# A nanobody against an HPr phosphocarrier protein

The target was an HPr family phosphocarrier protein from Bacillota: MVSFDYKIKDSMGLHARPVGIMVKASAPYKHTKVTVTHNGASADGKRMFAILGLQVNQGETISVSVEGENEQELADAIRGIFQSENL

The starting binder was a 122-residue nanobody: QVQLVESGGGLVQAGGSLRLSCAASGRTSSIYLVGWFRQAPGKERDIVAAIYRKRGETYYADSVKGRFTISRDNAKNTVYLQMNSLKPEDTAVYYCNALSSNGPRGARSESWGQGTQVTVSS

Folding the sequences together gives this model.
């Protein structure tokens, strides 16, 4: 299992555009589980509206965990997406 | 607490257009995000497009970008999906979904409509 914390700097919070890119990037990894956690609430990282339902705001921190085949590759891709989208 | 009713589906030839409506009633002020999903026979329900009610940010699945436009009319509590250049692979039941938040510490809730059939013939 690979995990990382990410502090949201985007004024719109954890919003639809970067989440959609993350979900699309994760979809081909059929044997890898992605979980997004905020304040003890968790969402399946492949289900866009579950993630958006966490309602994470600017300045708040999420934890992303990735477990399964190619977990490091996918974790790096997700972190890269967050950085490139200025999330 | 929130009821959603889809309309505007029907039978159309490939290349045609349809406009779907998702009318919300009940505690509509608590809705912050509305999405359109579709489900073809034997498949999972997939996201098509989404829009934030207040700030208007949109999201589109790659398969519909450039062809579909999501929009809102907050005065009518209605979200629209304009579907242009329709293809047979767009054939599905289209559902709208609303995410709501009710007050401080309020429960988050998800409401689904009953769906509207879109059939695109070649």
């Amino acid at each position: 299992m690979v995990s990382f914390d990410y502090k949201i700097k985007d004024s719109m919070g954890l919003h639809a555009r970067p989440v959609g890119i993350m979900v699309k990037a994760s979809a081909p990894y059929k044997h890898t589980k992605v979980t997004v956690t905020h304040n003890g609430a968790s969402a399946d990282g492949k289900r866009m509206f579950a993630i958006l339902g966490l309602q994470v705001n600017q300045g708040e921190t999420i934890s992303v965990s990735v477990e399964g085949e190619n977990e490091q590759e996918l974790a790096d891709a997700i972190r890269g997406i967050f950085q490139s989208e200025n999330l | 607490q929130v009821q959603l009713v889809e309309s505007g589906g029907g039978l159309v030839q490939a290349g045609g257009s349809l406009r779907l409506s998702c009318a919300a009633s009940g505690r509509t002020s608590s809705i912050y995000l509305v999405g359109w999903f579709r489900q073809a026979p034997g498949k999972e329900r997939d996201i098509v497009a989404a829009i934030y009610r207040k700030r208007g940010e949109t999201y589109y699945a790659d398969s519909v970008k450039g062809r579909f436009t999501i929009s809102r009319d907050n005065a009518k509590n209605t979200v629209y999906l304009q579907m242009n250049s329709l293809k047979p692979e767009d054939t599905a039941v289209y559902y709208c979904n609303a995410l709501s938040s009710n007050g401080p510490r309020g429960a988050r809730s998800e409401s689904w409509g009953q769906g509207t059939q879109v059939t695109v013939s070649s």

Numbering runs sequentially along each chain rather than following an antibody scheme. Nothing was measured: all structures and effects on binding were predicted by a model.

The site spanned two helical stretches of the target, around Ala16 and Phe49, and their neighboring loops. The binder's Leu33, Phe37, Ile47, Ala50, Asn97 and Leu99 gathered around target Phe49. CDR2 lay along target Met12, His15 and Ala16, CDR3 reached Gly53 to Gln55, and binder Asp62 formed a salt bridge with target Lys24. The starting design served as the first lead.

## CDR1 and CDR2 at the helical face

With serine in place of the binder's Leu33, engagement with the target was predicted to be severely impaired. This CDR1 leucine had rested against target Phe49 and Leu52, and the variant could not be placed reliably. A small polar side chain presumably left that greasy surface uncovered.

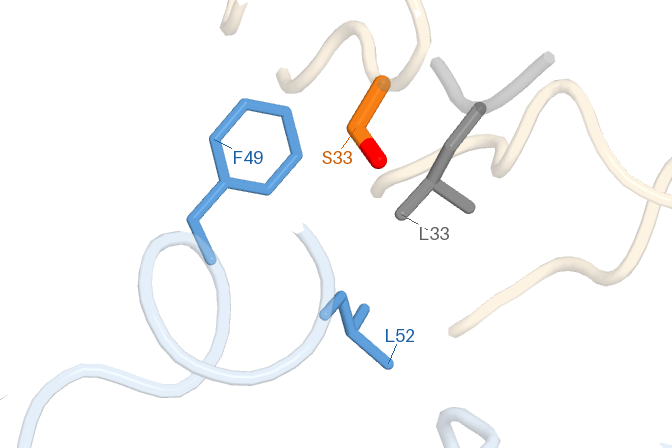
Serine in place of Leu33 near target Phe49 and Leu52, with the old side chain gray, the new one orange and target residues blue. Only one of the repeated predictions is pictured each time, with dashes for its possible hydrogen bonds; the description keeps to bonds found in a majority of the models.

Once histidine was put in place of Leu33, the modelled interaction was badly undermined. Again no dependable binding mode emerged. Histidine offered more bulk than serine, but its flat, polar ring was probably a poor partner for Phe49 and Leu52.

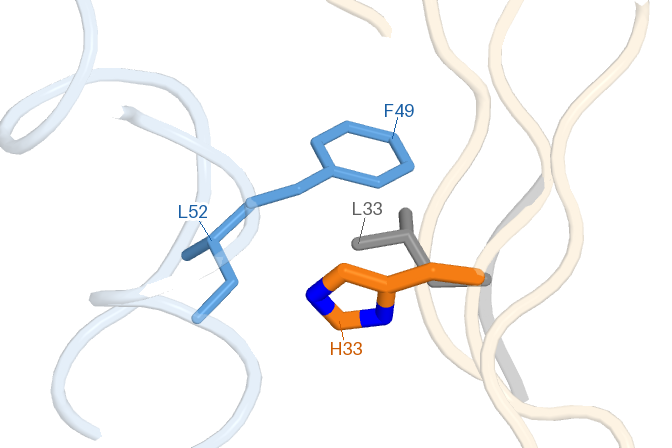
Histidine in place of Leu33, laid onto the earlier pose beside target Phe49 and Leu52.

Relative to the current lead, tryptophan in place of the binder's Tyr52 greatly weakened the predicted association. This CDR2 tyrosine had hydrogen-bonded to the backbone of target Ala16, whereas the variant found no convincing orientation. The larger indole likely could not reproduce that bond's geometry.

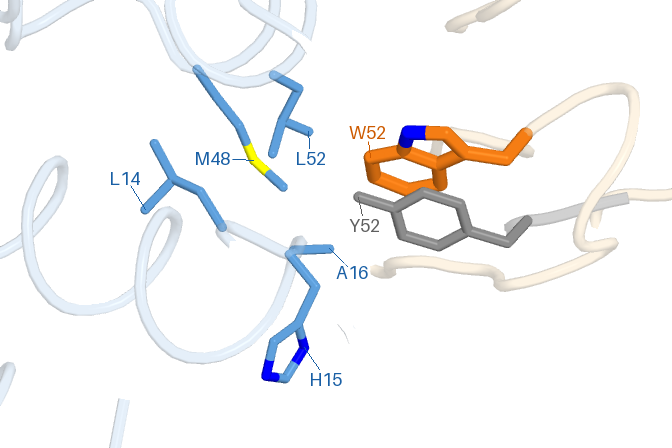
Tryptophan in place of Tyr52, with target Leu14, His15, Ala16, Met48 and Leu52.

According to the model, glycine in place of Tyr52 decreased binding, though less drastically than tryptophan. Its placement was also uncertain. Glycine had no side chain to reach Ala16, but it may have been less costly because it crowded nothing.

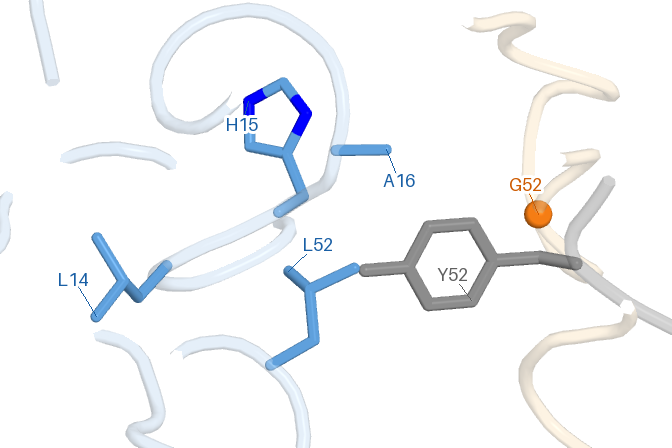
Glycine in place of Tyr52, with target Leu14, His15, Ala16 and Leu52.

Predicted binding stayed put with isoleucine in place of the binder's Thr58. Neither residue made lasting contact with the target, but the pose shifted. Binder Tyr32 and Tyr52 gained hydrogen bonds to the backbone of target Gly53 and Leu52, respectively, while binder Glu57 lost its contact with Met12 and its bond to His15, and binder Tyr59 left Gly20. The changes apparently offset each other, and threonine was retained.

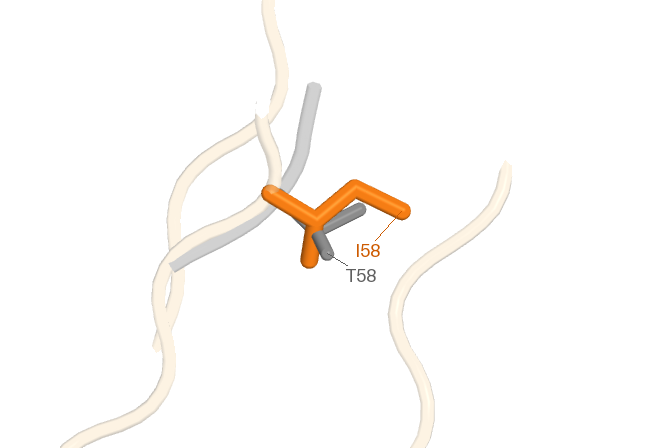
Isoleucine in place of Thr58, with the old binder laid onto the new pose and no target residue close enough to draw.

With glutamine in place of Leu33, engagement was expected to suffer heavily. The fit against target Phe49 and Leu52 gave way to an unsettled complex. Glutamine is close to leucine in size, which suggested that hydrophobicity mattered here as well as volume.

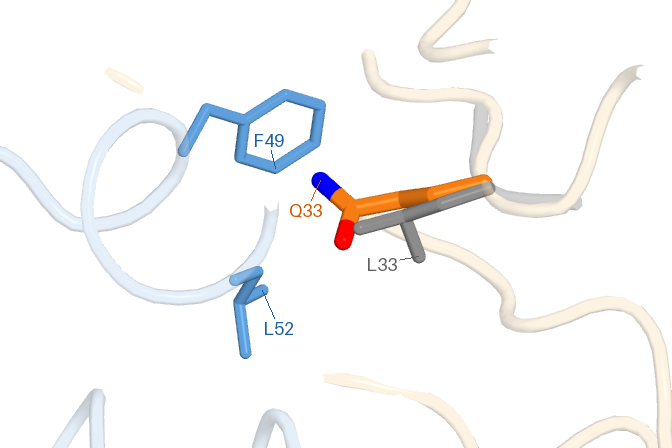
Glutamine in place of Leu33, laid onto the earlier pose beside target Phe49 and Leu52.

Once glutamate stood in place of the binder's Tyr59, the computed interaction was sharply undermined. The CDR2 ring had covered target Ala16, Gly20 and Met48, and no trustworthy pose remained without it. A carboxylate probably could not substitute for a broad aromatic face on this nonpolar patch, even with target Arg17 and Lys24 nearby.

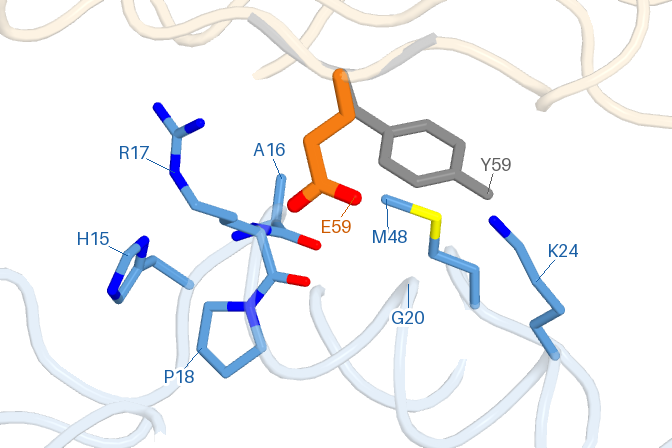
Glutamate in place of Tyr59, laid onto the earlier pose near target Ala16, Arg17, Gly20, Lys24 and Met48.

## CDR3 and the surroundings of Phe49

Glycine in place of the binder's Ser101 did not appreciably alter the predicted association. The CDR3 serine had only grazed target Gln55, and glycine made no persistent contact, so there was seemingly little to lose. The lead kept its serine.

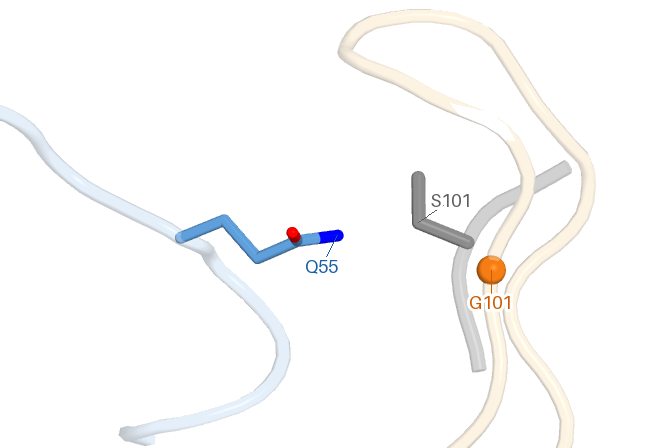
Glycine in place of Ser101, near target Gln55.

In the model, valine in place of the binder's Gly35 decreased binding steeply. This CDR1 glycine had sat just within reach of target Phe49, and the variant had no well-defined pose. Though hydrophobic, valine may have filled space that the phenyl ring needed.

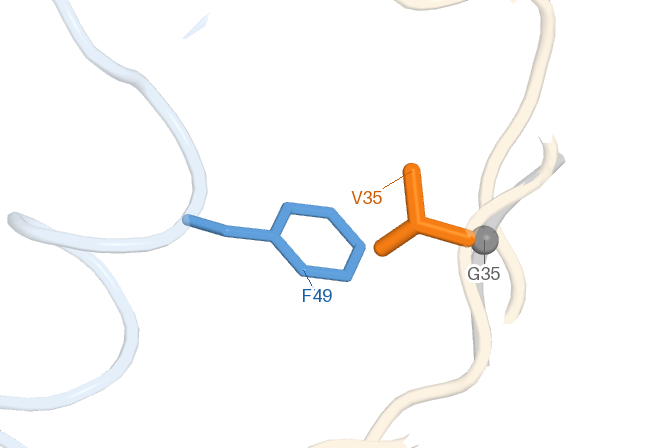
Valine in place of Gly35, laid onto the earlier pose beside target Phe49.

Predicted binding went up markedly with leucine in place of the binder's Glu110. The CDR3 glutamate had brushed target Phe49, yet leucine held no consistent contact. Elsewhere, binder Tyr32 gained a hydrogen bond to the backbone of target Leu52, while binder Ala50 and Asn97 lost contact with Phe49, and Glu57 with Met12. These contacts did not explain so large a gain, though removing a charge from the edge of a hydrophobic cluster may have helped. This variant became the current lead.

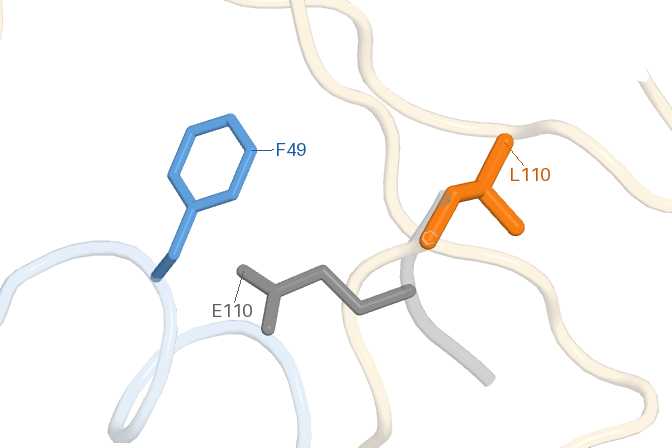
Leucine in place of Glu110, near target Phe49.

With aspartate in place of Gly35, modelled engagement was severely impaired. Where glycine had lightly met target Phe49, aspartate yielded no credible arrangement. Since both a nonpolar and a charged replacement had fared badly, lack of room seemed the common cause.

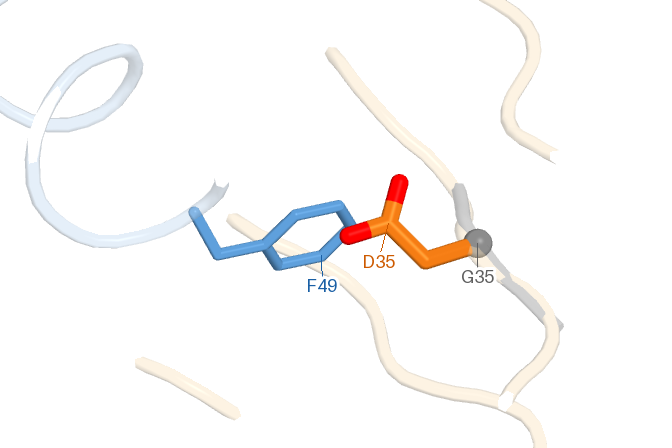
Aspartate in place of Gly35, laid onto the earlier pose beside target Phe49.

Once glutamate was put in place of Leu33, the predicted interaction was greatly undermined. The binder could no longer be positioned with any certainty. Burying a charge against target Phe49 and Leu52, where leucine had lain, would presumably have meant shedding water with nothing in return.

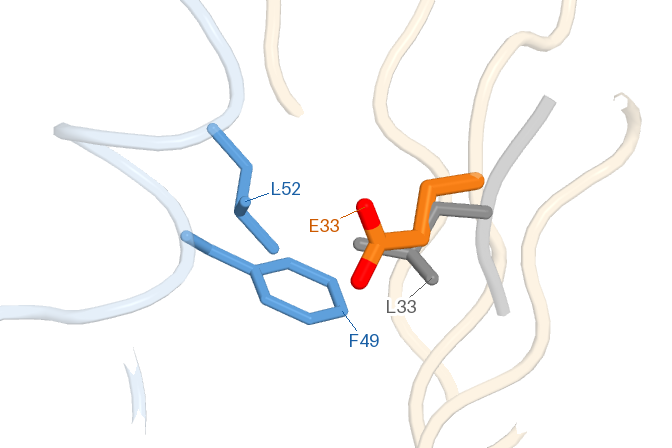
Glutamate in place of Leu33, with target Phe49 and Leu52.

Relative to the current lead, aspartate in place of the binder's Ser109 strengthened the computed association. Serine had made no regular contact, while aspartate just reached target Arg47. Opposite charges may have helped, although no salt bridge was seen. Also in CDR3, Arg105 gained a hydrogen bond to the backbone of target Leu54, and Leu110 settled against Phe49. This variant, carrying both Asp109 and Leu110, became the current lead.

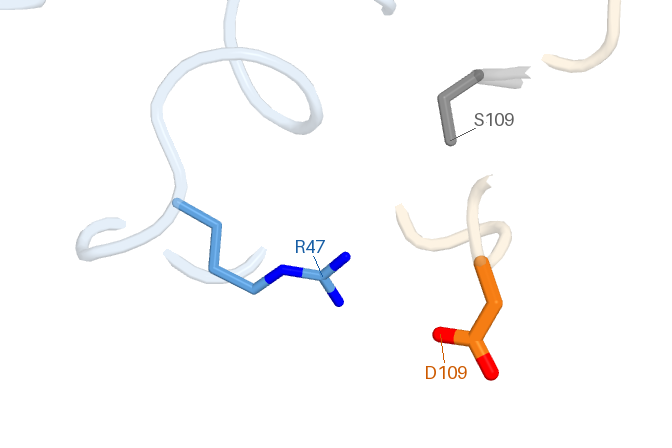
Aspartate in place of Ser109 near target Arg47, with the old binder laid onto the new pose.

## The flanks around His15 and Leu52

According to the model, methionine in place of the binder's Glu57 decreased binding substantially. In the current lead, this CDR2 glutamate had hydrogen-bonded to target His15 and the backbone of Arg17. Methionine lay against Met12 and His15 but made neither bond. Binder Tyr59 gained contact with Ala16, while binder Ile47 lost Phe49. Nonpolar contact apparently could not repay the missing hydrogen bonds.

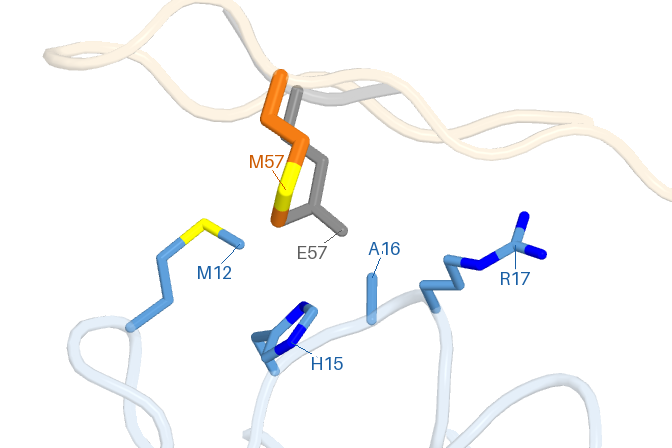
Methionine in place of Glu57, with target Met12, His15, Ala16 and Arg17.

Predicted binding went down sharply with glutamate in place of the binder's Tyr32. The CDR1 tyrosine had bonded to the backbone of target Leu52 and leaned on Gln55, whereas glutamate only skimmed Gln55. Binder Arg105 also lost its bonds to target His38 and Leu54, and Leu110 came away from Phe49, suggesting that the tyrosine helped hold CDR3 in position.

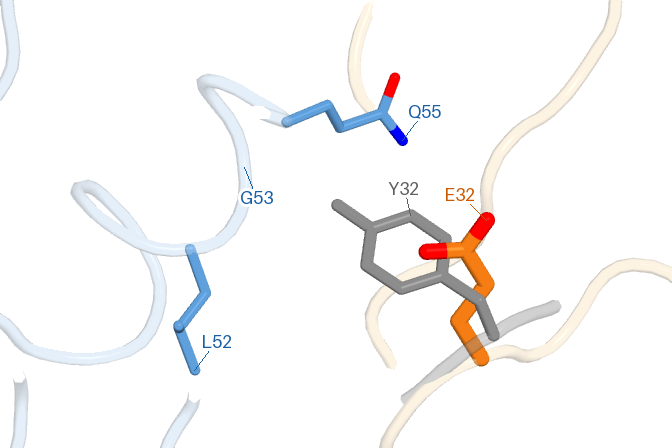
Glutamate in place of Tyr32, with target Leu52, Gly53 and Gln55.

Glutamate in place of Leu33, now on the lead containing Asp109, was again expected to impair engagement severely. No reliable pose survived the loss of leucine's contacts with target Phe49 and Leu52, so the altered CDR3 evidently could not compensate.

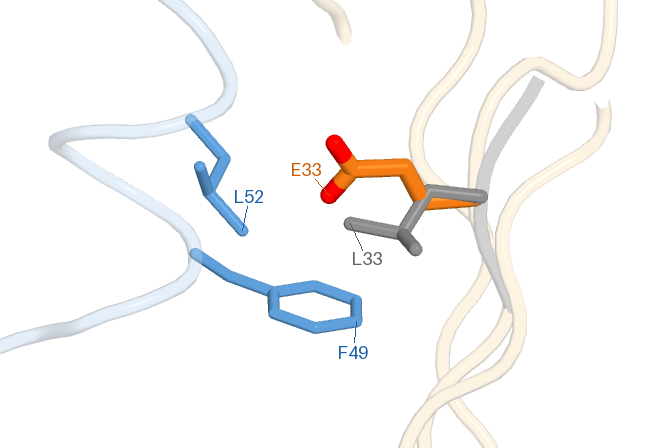
Glutamate in place of Leu33, laid onto the earlier pose beside target Phe49 and Leu52.

Once phenylalanine stood in place of Tyr52, the modelled interaction was strongly undermined. Tyrosine had both touched target Ala16 and bonded to its backbone, but phenylalanine kept no stable contact. Binder Glu57 picked up that backbone and Met12 without making good the loss. Since only the hydroxyl had been removed, its hydrogen bond was probably what this position required.

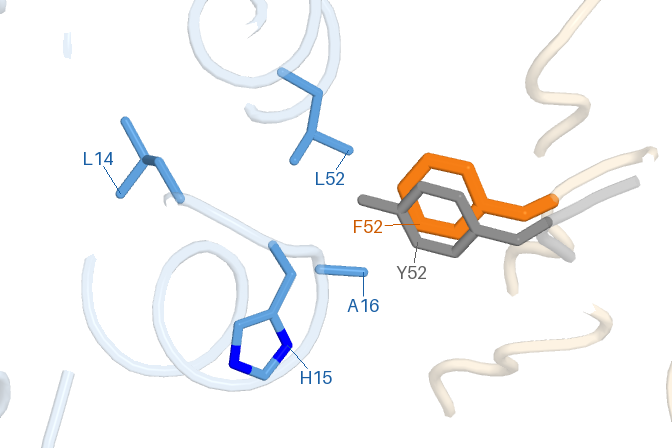
Phenylalanine in place of Tyr52, with target Leu14, His15, Ala16 and Leu52.

## The interface as a whole

The best design had aspartate in place of Ser109 and leucine in place of Glu110. It was predicted to bind far better than the start, with a confidently modelled interface.

Its sequence was: QVQLVESGGGLVQAGGSLRLSCAASGRTSSIYLVGWFRQAPGKERDIVAAIYRKRGETYYADSVKGRFTISRDNAKNTVYLQMNSLKPEDTAVYYCNALSSNGPRGARDLSWGQGTQVTVSS

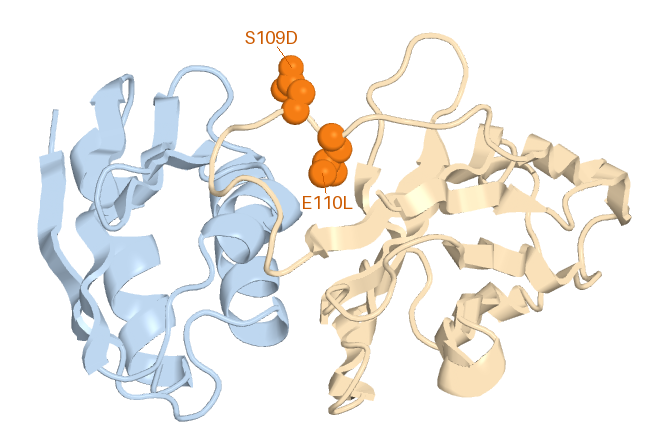
The final complex, with the target pale blue, the binder pale orange and the side chains that differ from the start as orange spheres.

The predictions favored a hydrophobic cradle for target Phe49 and Leu52, with leucine at binder position 33, glycine leaving room at 35, and leucine rather than glutamate at 110. Binder Phe37, Ile47, Ala50 and Leu99 completed the cradle but were never varied.

Around it, they favored tyrosines at binder positions 32 and 52 to bond to the backbone of target Leu52 and Ala16, and another at 59 to cover Gly20 and Met48. Acidic side chains suited position 57, beside target His15 and Arg17, and position 109, near Arg47. Binder positions 58 and 101 each tolerated the one replacement tried.

The changes to avoid, by these predictions, were polar or charged residues at binder position 33, added bulk at 35, glutamate at 32 or 59, and any loss of the hydrogen-bonding groups at 52 and 57.